# Mutating a minibinder against a Komagataeibacter DUF930 protein

The target was a DUF930 domain-containing protein from Komagataeibacter, and the sequence used may represent a single domain of it.

Target sequence: MNAMRCLCAGLGLLAMLRPACGAPVVAGPSPAERRIIDRQISRIADPATRRAVQGQDMAWQMTTFLCENAARAVLVRMGSQPHRFFLQDAGPGSQVVASAALVSGRGQFLRAGNGIEWVGFTWACHLDPATGHVVRLDVTPTGPVQAGP

The starting design was a helical minibinder of 88 residues.

Starting sequence: SLAEEVRKIIERHGRAAARHPGDVERIVEELKRELREFFGEARISDDEEEWQVRIAMKIISRVKPAARRGQELNKLGQGLIKAARERA

Predicted structure:
């Protein structure tokens, strides 16, 4: 509270047009990353689905179209059935864009075997902003998720 | 076909949501669960159809419970099924 009063007192009215203090700065995708995302959106055959995807936030679009496919091989090596995983899109820490080079979050995968067991994890998607490709995707298991039907 | 089975699942839940508007949030969660189970059991030879279904499932999962009705869910699902059918 006190720091903001000091800033306002020093500069006059035109200086008050500065960017909002304290708001998170969320870097957008790089031009190469945006190009990949737009190409994937154009693959969506249904116009209503495509419009709904176009309206999703940047964190969702980067996670879905830049990072998710790279997670498959890593998660299968950790015991996921193929294609039986998702990167979470709701809740704290679920899709965090630190920069065009780093997106992180949480997810769950269904463990291979006879039972139905979902395993939670955190992930970090390291991107090359010049190409839009994933350099590395790190996954850290966080343990079993409470069972649901 | 995969597209027909997904359409049936979405339409069933869409009709339920239209009949029971007070239960829309519960019905959406049941739809998500059934699609996850169905998708995990599918042995799809057409990677494009699988991709289209996966994208549609992700969008359906973002439906706002209080603001959505079965007609909206059904419209999104029918559009997906039409697009998948035209590619098959």

The site combined a hydrophobic patch on the target, including Ile44, Val53, Trp60 and Phe65, with charged neighbours such as Arg43, Glu68 and Asp89. The binder met it mainly through its third helix. All structures and outcomes here were computed, and none was checked by experiment. Each mutant was built on, and compared with, the best design so far, called the reference.

## R36E and A66G

With R36E in the second helix and A66G in a loop, predicted affinity rose sharply. Binder Arg36 had only grazed target Phe86, whereas Glu36 packed against target Trp118. Position 66 made no stable contact either way. The pose shifted: binder Glu29 hydrogen-bonded to target Gln88 and Gln108, Lys32 reached target Phe86, and binder Arg54 moved clear of the like-charged target Arg72. The new seating may explain the gain, but neither mutation could be credited alone. Both were carried forward.

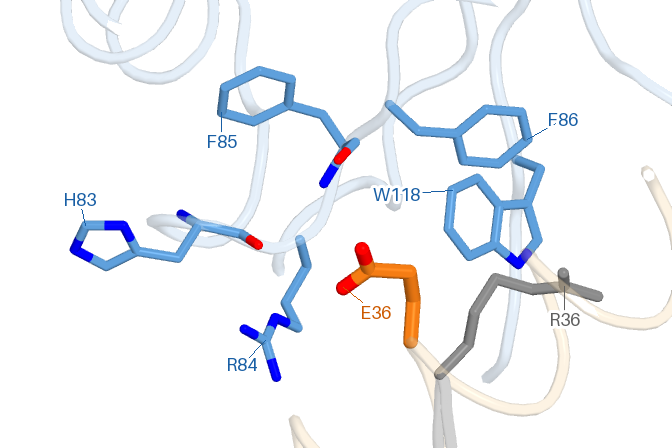
R36E near target Phe86 and Trp118, with the old side chain in gray, the new one in orange and target residues in blue. In every panel, a dashed line is a polar contact in that particular model; the text counts only contacts that most of the models share.

## K58F and S61R

The modelled interface deteriorated severely when K58F and S61R were introduced into the third helix. Binder Lys58 had lain against target Trp60 and Thr64 and formed a salt bridge with Glu68, while binder Ser61 only brushed target Asp89. The mutant could not be placed reliably. Phenylalanine cannot form that salt bridge, a plausible cause, although the pair left the blame unresolved.

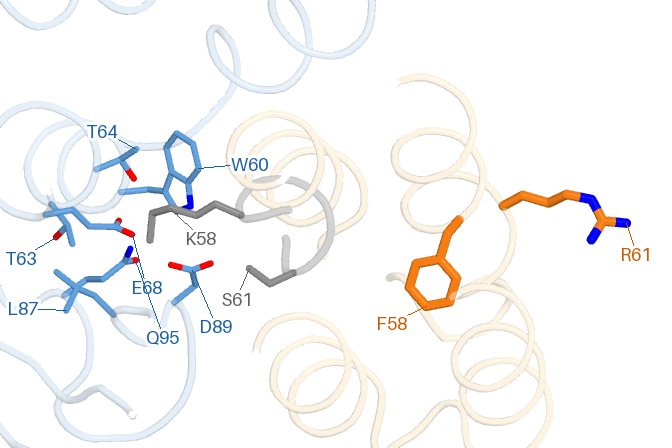
K58F and S61R laid onto the earlier pose, near target Trp60, Thr64, Glu68 and Asp89.

## Q52F

Q52F, also in the third helix, was expected to reduce affinity greatly. Binder Gln52 had hydrogen-bonded to the backbone of target Arg43 and Ala45. A phenyl ring offers no equivalent bonds, which may be why no dependable pose emerged.

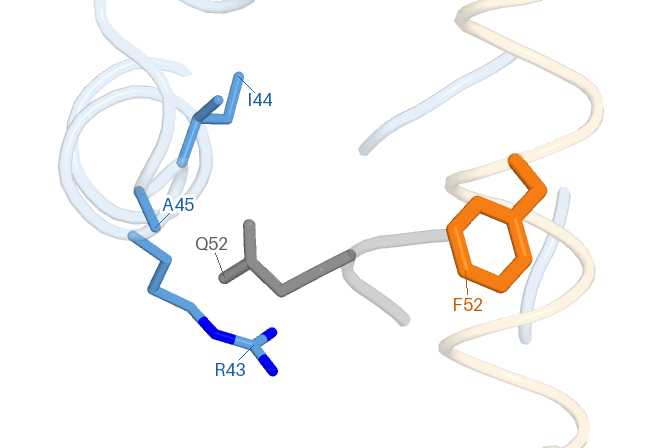
Q52F laid onto the earlier pose, beside target Arg43, Ile44 and Ala45.

## K58Y

Predicted affinity fell steeply with K58Y, and the binder's placement became uncertain. Lysine had supplied both a flexible carbon chain against target Trp60 and a positive tip for Glu68. Tyrosine is rigid and uncharged, so it probably could not fill both roles. The result suggested that K58F alone might have accounted for the earlier loss.

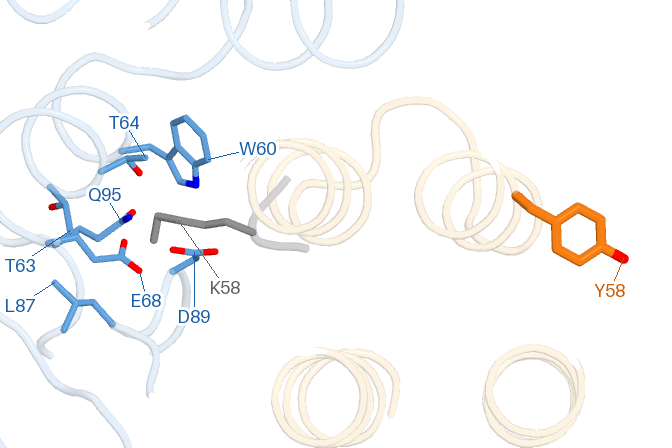
K58Y laid onto the earlier pose, near target Trp60, Thr64 and Glu68.

## Q52D

Under Q52D, the modelled interface deteriorated drastically, leaving no trustworthy pose. Aspartate is shorter than glutamine and lacks the amide that can donate hydrogen bonds. The backbone of target Arg43 and Ala45 apparently needed a partner with the right reach and bonding pattern, and polarity alone did not suffice.

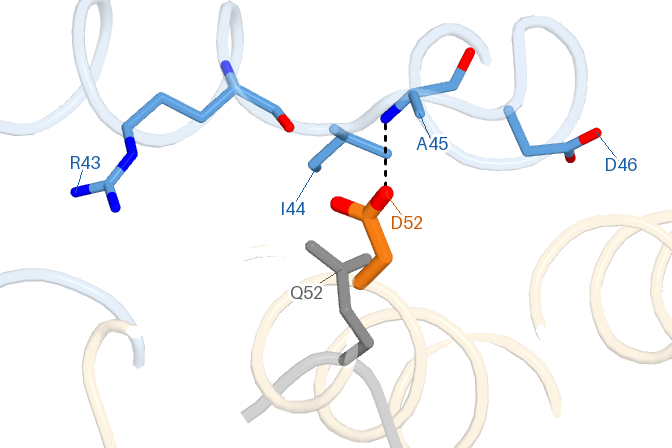
Q52D with target Arg43, Ile44, Ala45 and Asp46.

## I59D

I59D in the third helix lowered predicted affinity. Binder Ile59 had nestled among target Ala52, Val53, Gln56 and Trp60, but Asp59 held no lasting contact. The pose moved, and binder Glu48, Glu50 and Trp51 lost contacts with target Arg43, His83 and Gln40, respectively. Burying a carboxylate is costly, so this largely nonpolar pocket probably disfavored it.

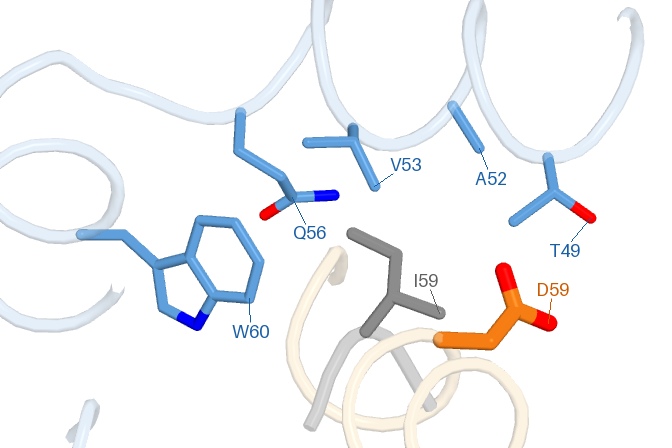
I59D with target Ala52, Val53, Gln56 and Trp60.

## E37F and G40W

Together, E37F and G40W in the second helix were expected to reduce affinity. Binder Glu37 had touched target Ile116 and Trp118 and hydrogen-bonded to the latter; Phe37 retained only Ile116. Binder Gly40 had scarcely reached target Arg84, while Trp40 rested on Gln81, Arg84 and Leu110 and hydrogen-bonded to Gln81. The added contacts brought no net benefit, though the cost could have come from either mutation.

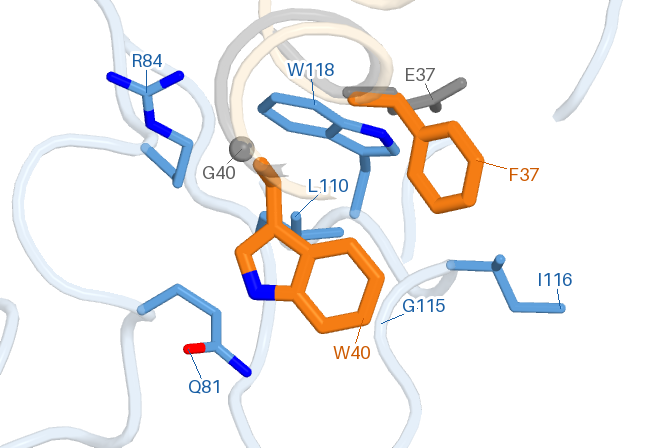
E37F and G40W near target Gln81, Arg84, Leu110, Ile116 and Trp118.

## K82E

The modelled interface improved greatly with K82E in the fourth helix. Binder Lys82 had made no persistent contact, whereas Glu82 formed a salt bridge with target Arg84. Replacing a positive charge with a negative one near that arginine probably helped.

The pose also changed. Binder Glu29 and Lys32 gave up their contacts with target Gln88, Gln108 and Phe86, while Glu4 and Arg7 in the first helix arrived at target Asp46, despite Glu4 sharing its charge. This mutant became the reference.

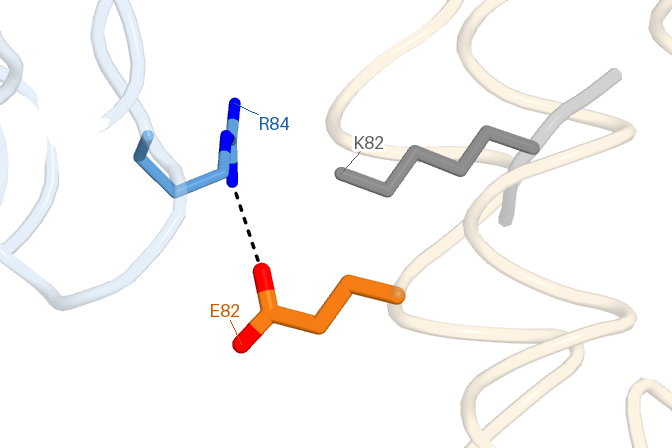
K82E and target Arg84, with the old binder laid onto the new pose.

## S45L and P65F

Predicted affinity rose with S45L, in a loop, and P65F, in the third helix. Neither position held a stable target contact before or after. Elsewhere, binder Lys58 exchanged packing on target Thr64 for a hydrogen bond, and Arg62 gained a salt bridge and a backbone hydrogen bond with target Asp89. Binder Arg7 lost target Thr49, and Gln71 lost its bond to target Gln108. An indirect effect on the binder's shape was possible, but the contacts did not establish a cause. Both mutations were retained.

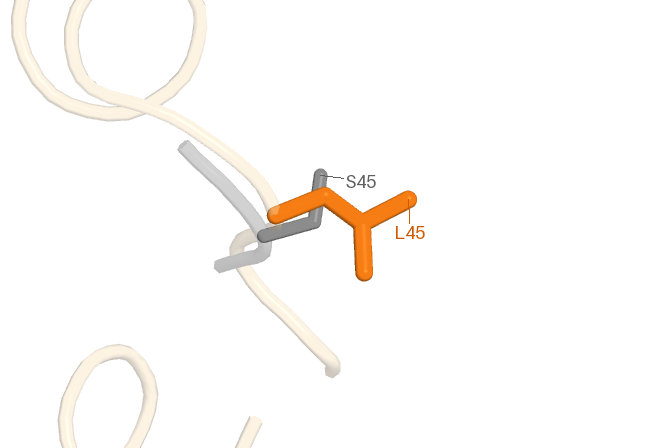
S45L, with no target residue close enough to be drawn.

## I60L

I60L in the third helix left predicted affinity about the same. Binder Ile60 had skimmed target Thr49 and Ala52, and Leu60 settled against Thr49. This marginal position seemed to accept either hydrophobic shape, and the reference kept isoleucine.

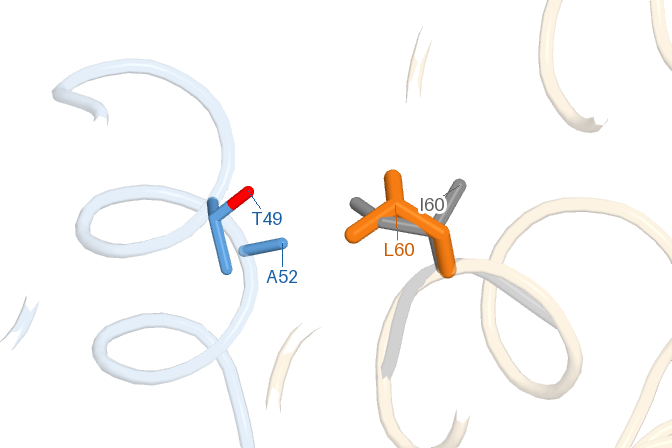
I60L beside target Thr49 and Ala52.

## I55S and I60M

Combining I55S and I60M in the third helix made the modelled interface deteriorate. Binder Ile55 had packed on target Ile44 and Phe65, and Ser55 engaged neither. Met60 reached target Thr49, as leucine had. Binder Ile59 traded target Ala52 and Gln56 for Thr49, and Lys58 lost its bond to target Thr64, although binder Arg54 and Arg62 picked up target His83 and Asp57. Loss of hydrophobic bulk at position 55 was the likelier cause, but I55S was not isolated.

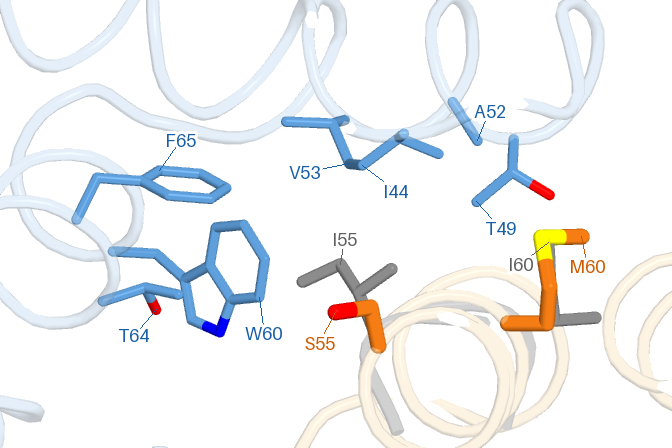
I55S and I60M near target Ile44, Thr49, Trp60 and Phe65.

## A67E

With A67E in the fourth helix, predicted affinity was essentially unchanged. Both binder Ala67 and Glu67 rested on target Ala90. The longer, charged side chain found no new partner, perhaps explaining the lack of effect, and was not adopted.

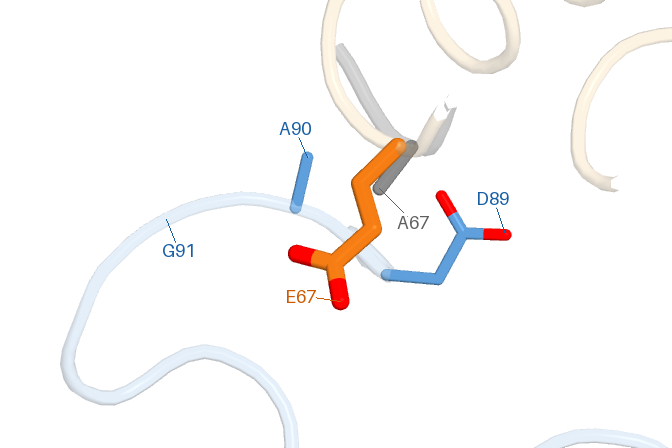
A67E beside target Asp89, Ala90 and Gly91.

## Q52Y and Q71Y

The pair Q52Y and Q71Y caused a large fall in predicted affinity. Binder Gln52 had bonded to the backbone of target Arg43 and Ala45 and touched Ile44. Binder Gln71, in the fourth helix, had lain against target Phe86, Gln88 and Ala90 while bonding to the backbone of Asp89 and Ala90. The mutant had no reliable pose. Each mutation removed a backbone-binding amide, so either could have been responsible.

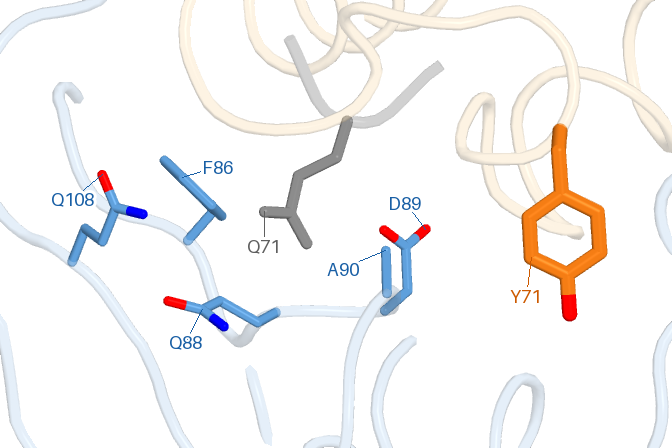
Q71Y laid onto the earlier pose, near target Phe86, Gln88, Asp89 and Ala90.

## R54V and R62T

Predicted affinity fell when R54V and R62T were made in the third helix. Binder Arg54 had only brushed target His83. Binder Arg62 had done much more, hydrogen-bonding to target Gln56, lying on Trp60 and holding Asp89 by both backbone and charge. Neither Val54 nor Thr62 maintained contact. Binder Ile55, Ala67 and Gln71 also lost some packing, while Gln78 reached target Arg84. Threonine's short reach and lack of charge offered the likelier explanation, though R54V may have contributed.

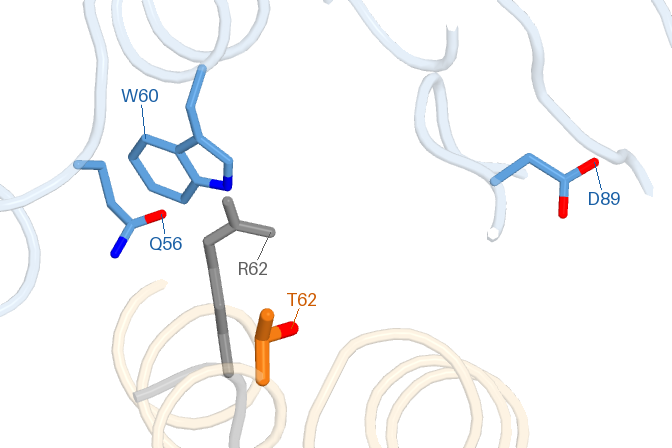
R62T with target Gln56, Trp60 and Asp89.

## E48Q

E48Q in the third helix was expected to have little effect on affinity. Binder Glu48 had formed a salt bridge with target Arg43, and Gln48 replaced it with a hydrogen bond. A neutral polar partner of similar length apparently served as well. The reference stayed as it was.

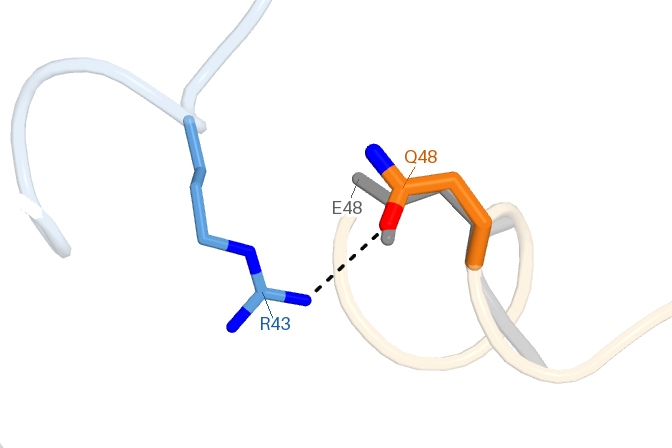
E48Q beside target Arg43.

## E48F and R62K

After E48F and R62K, the modelled interface deteriorated sharply, and no credible pose remained. Phenylalanine could not reproduce binder Glu48's polar link to target Arg43. Lysine preserved the charge of binder Arg62 but lacked the broad guanidinium group that had probably helped it span target Gln56 and Asp89. The two effects could not be separated.

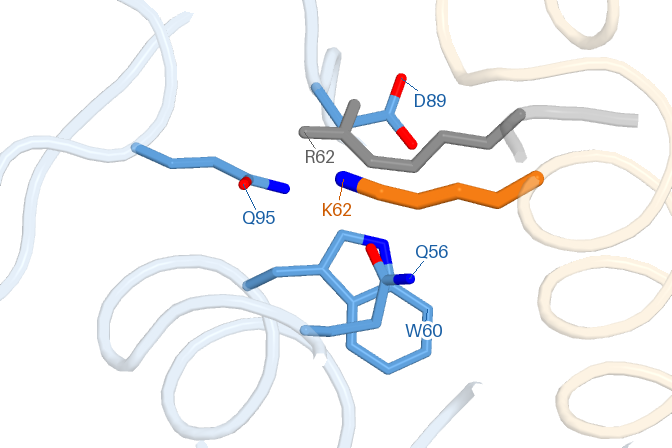
R62K with target Gln56, Trp60 and Asp89.

## Q52Y

On its own, Q52Y was expected to reduce affinity substantially. Binder Tyr52 kept none of glutamine's contacts with target Arg43, Ile44 and Ala45. The binder moved, gaining a salt bridge from Arg54 to target Glu68 but losing the first helix's contacts with target Asp46. Like phenylalanine and aspartate, tyrosine seemed unable to stand in for the amide. This mutation was enough for a large loss, so the effect of Q71Y remained unknown.

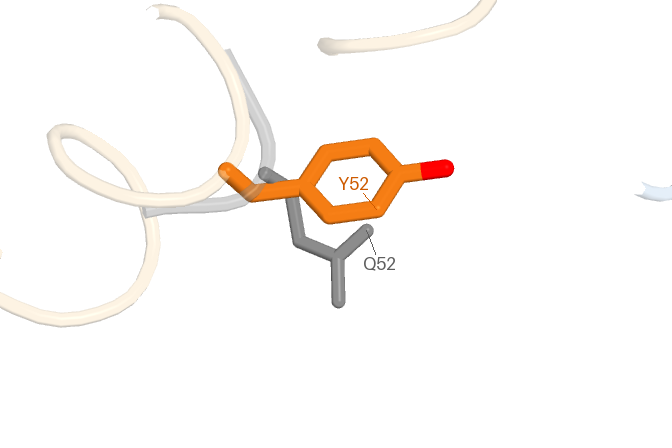
Q52Y with the old binder laid onto the new pose and no target residue near enough to draw.

## E4D

Predicted affinity hardly moved with E4D in the first helix. Binder Glu4 and Asp4 both lay against target Asp46. Shortening the side chain left the like charges close together, so it presumably relieved little repulsion. Glutamate was kept.

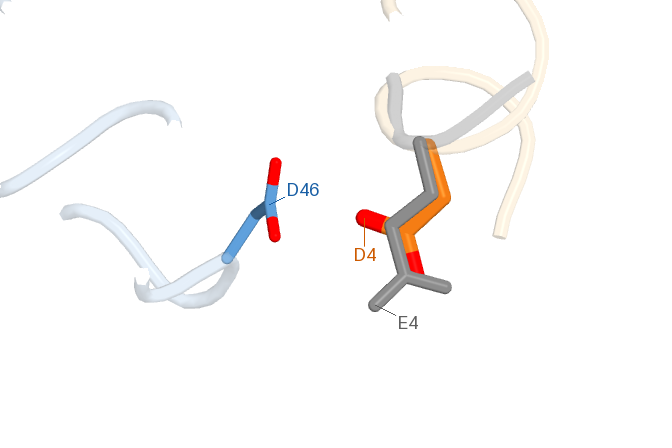
E4D beside target Asp46.

## A56M and E82D

The modelled interface was about as good with A56M and E82D as without them. In the third helix, binder Met56 packed on target Thr49, which alanine had only grazed. Binder Glu82 by then rested on target Arg84 without its earlier salt bridge, and Asp82 merely skimmed His83 and Arg84. Binder Arg54, Lys58 and Lys75 added contacts with target His83, Thr64 and Arg84. Small gains and losses may have cancelled, and neither mutation was kept.

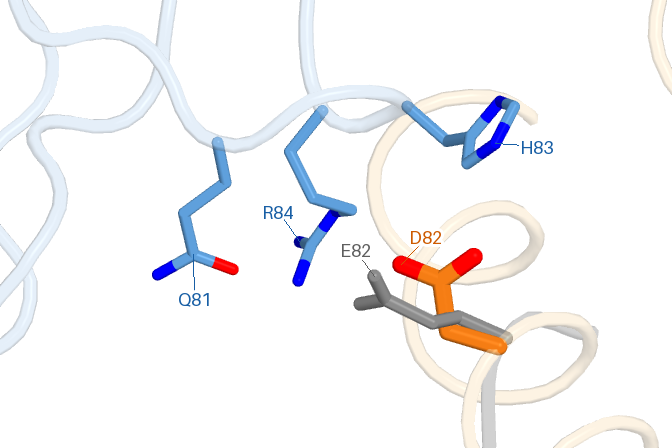
E82D near target Gln81, His83 and Arg84.

## The final design

The best design was the reference established by S45L and P65F, which also carried R36E, A66G and K82E. Its predicted affinity was far above that of the start, and its interface was modelled with confidence. Of the mutated residues, only Glu82 remained in steady contact with the target, suggesting that much of the gain came from how the binder was seated.

Final sequence: SLAEEVRKIIERHGRAAARHPGDVERIVEELKRELEEFFGEARILDDEEEWQVRIAMKIISRVKFGARRGQELNKLGQGLIEAARERA

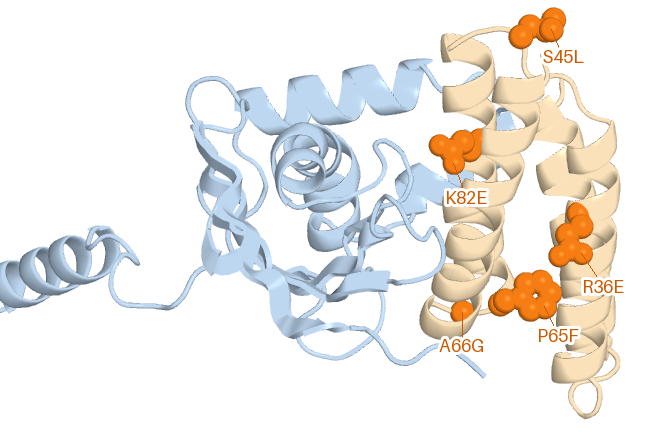
The final complex, with the target in pale blue, the binder in pale orange and side chains differing from the start as orange spheres.

## What this target wants from a binder

The predictions favored a third helix with a hydrophobic centre and well-placed polar side chains. Single mutations gave the clearest support to binder Gln52 for the backbone of target Arg43 and Ala45, Lys58 for target Trp60, Thr64 and Glu68, and nonpolar Ile59 for the pocket beside target Val53. Paired mutations gave weaker support to Ile55 on target Ile44 and Phe65, and to Arg62 between target Gln56 and Asp89. Binder Trp51 covered target Gln40, Arg43 and Ile44 but was never varied.

Around that centre, the models preferred an acid to lysine at binder position 82, near target Arg84, and accepted glutamate or glutamine at 48, facing target Arg43. Binder Gln71, Lys75 and Gln78 extended the interface along the target from Phe85 to Ala90, and binder Arg7 paired with target Asp46, though their individual worth was not established. Binder positions 4, 60 and 67 tolerated the single mutations tried.

The predictions argued against aromatic residues at binder positions 52 and 58, aspartate at 52 or 59, and, less firmly, small polar residues at 55 or 62. Extra packing at the margins did not by itself raise predicted affinity.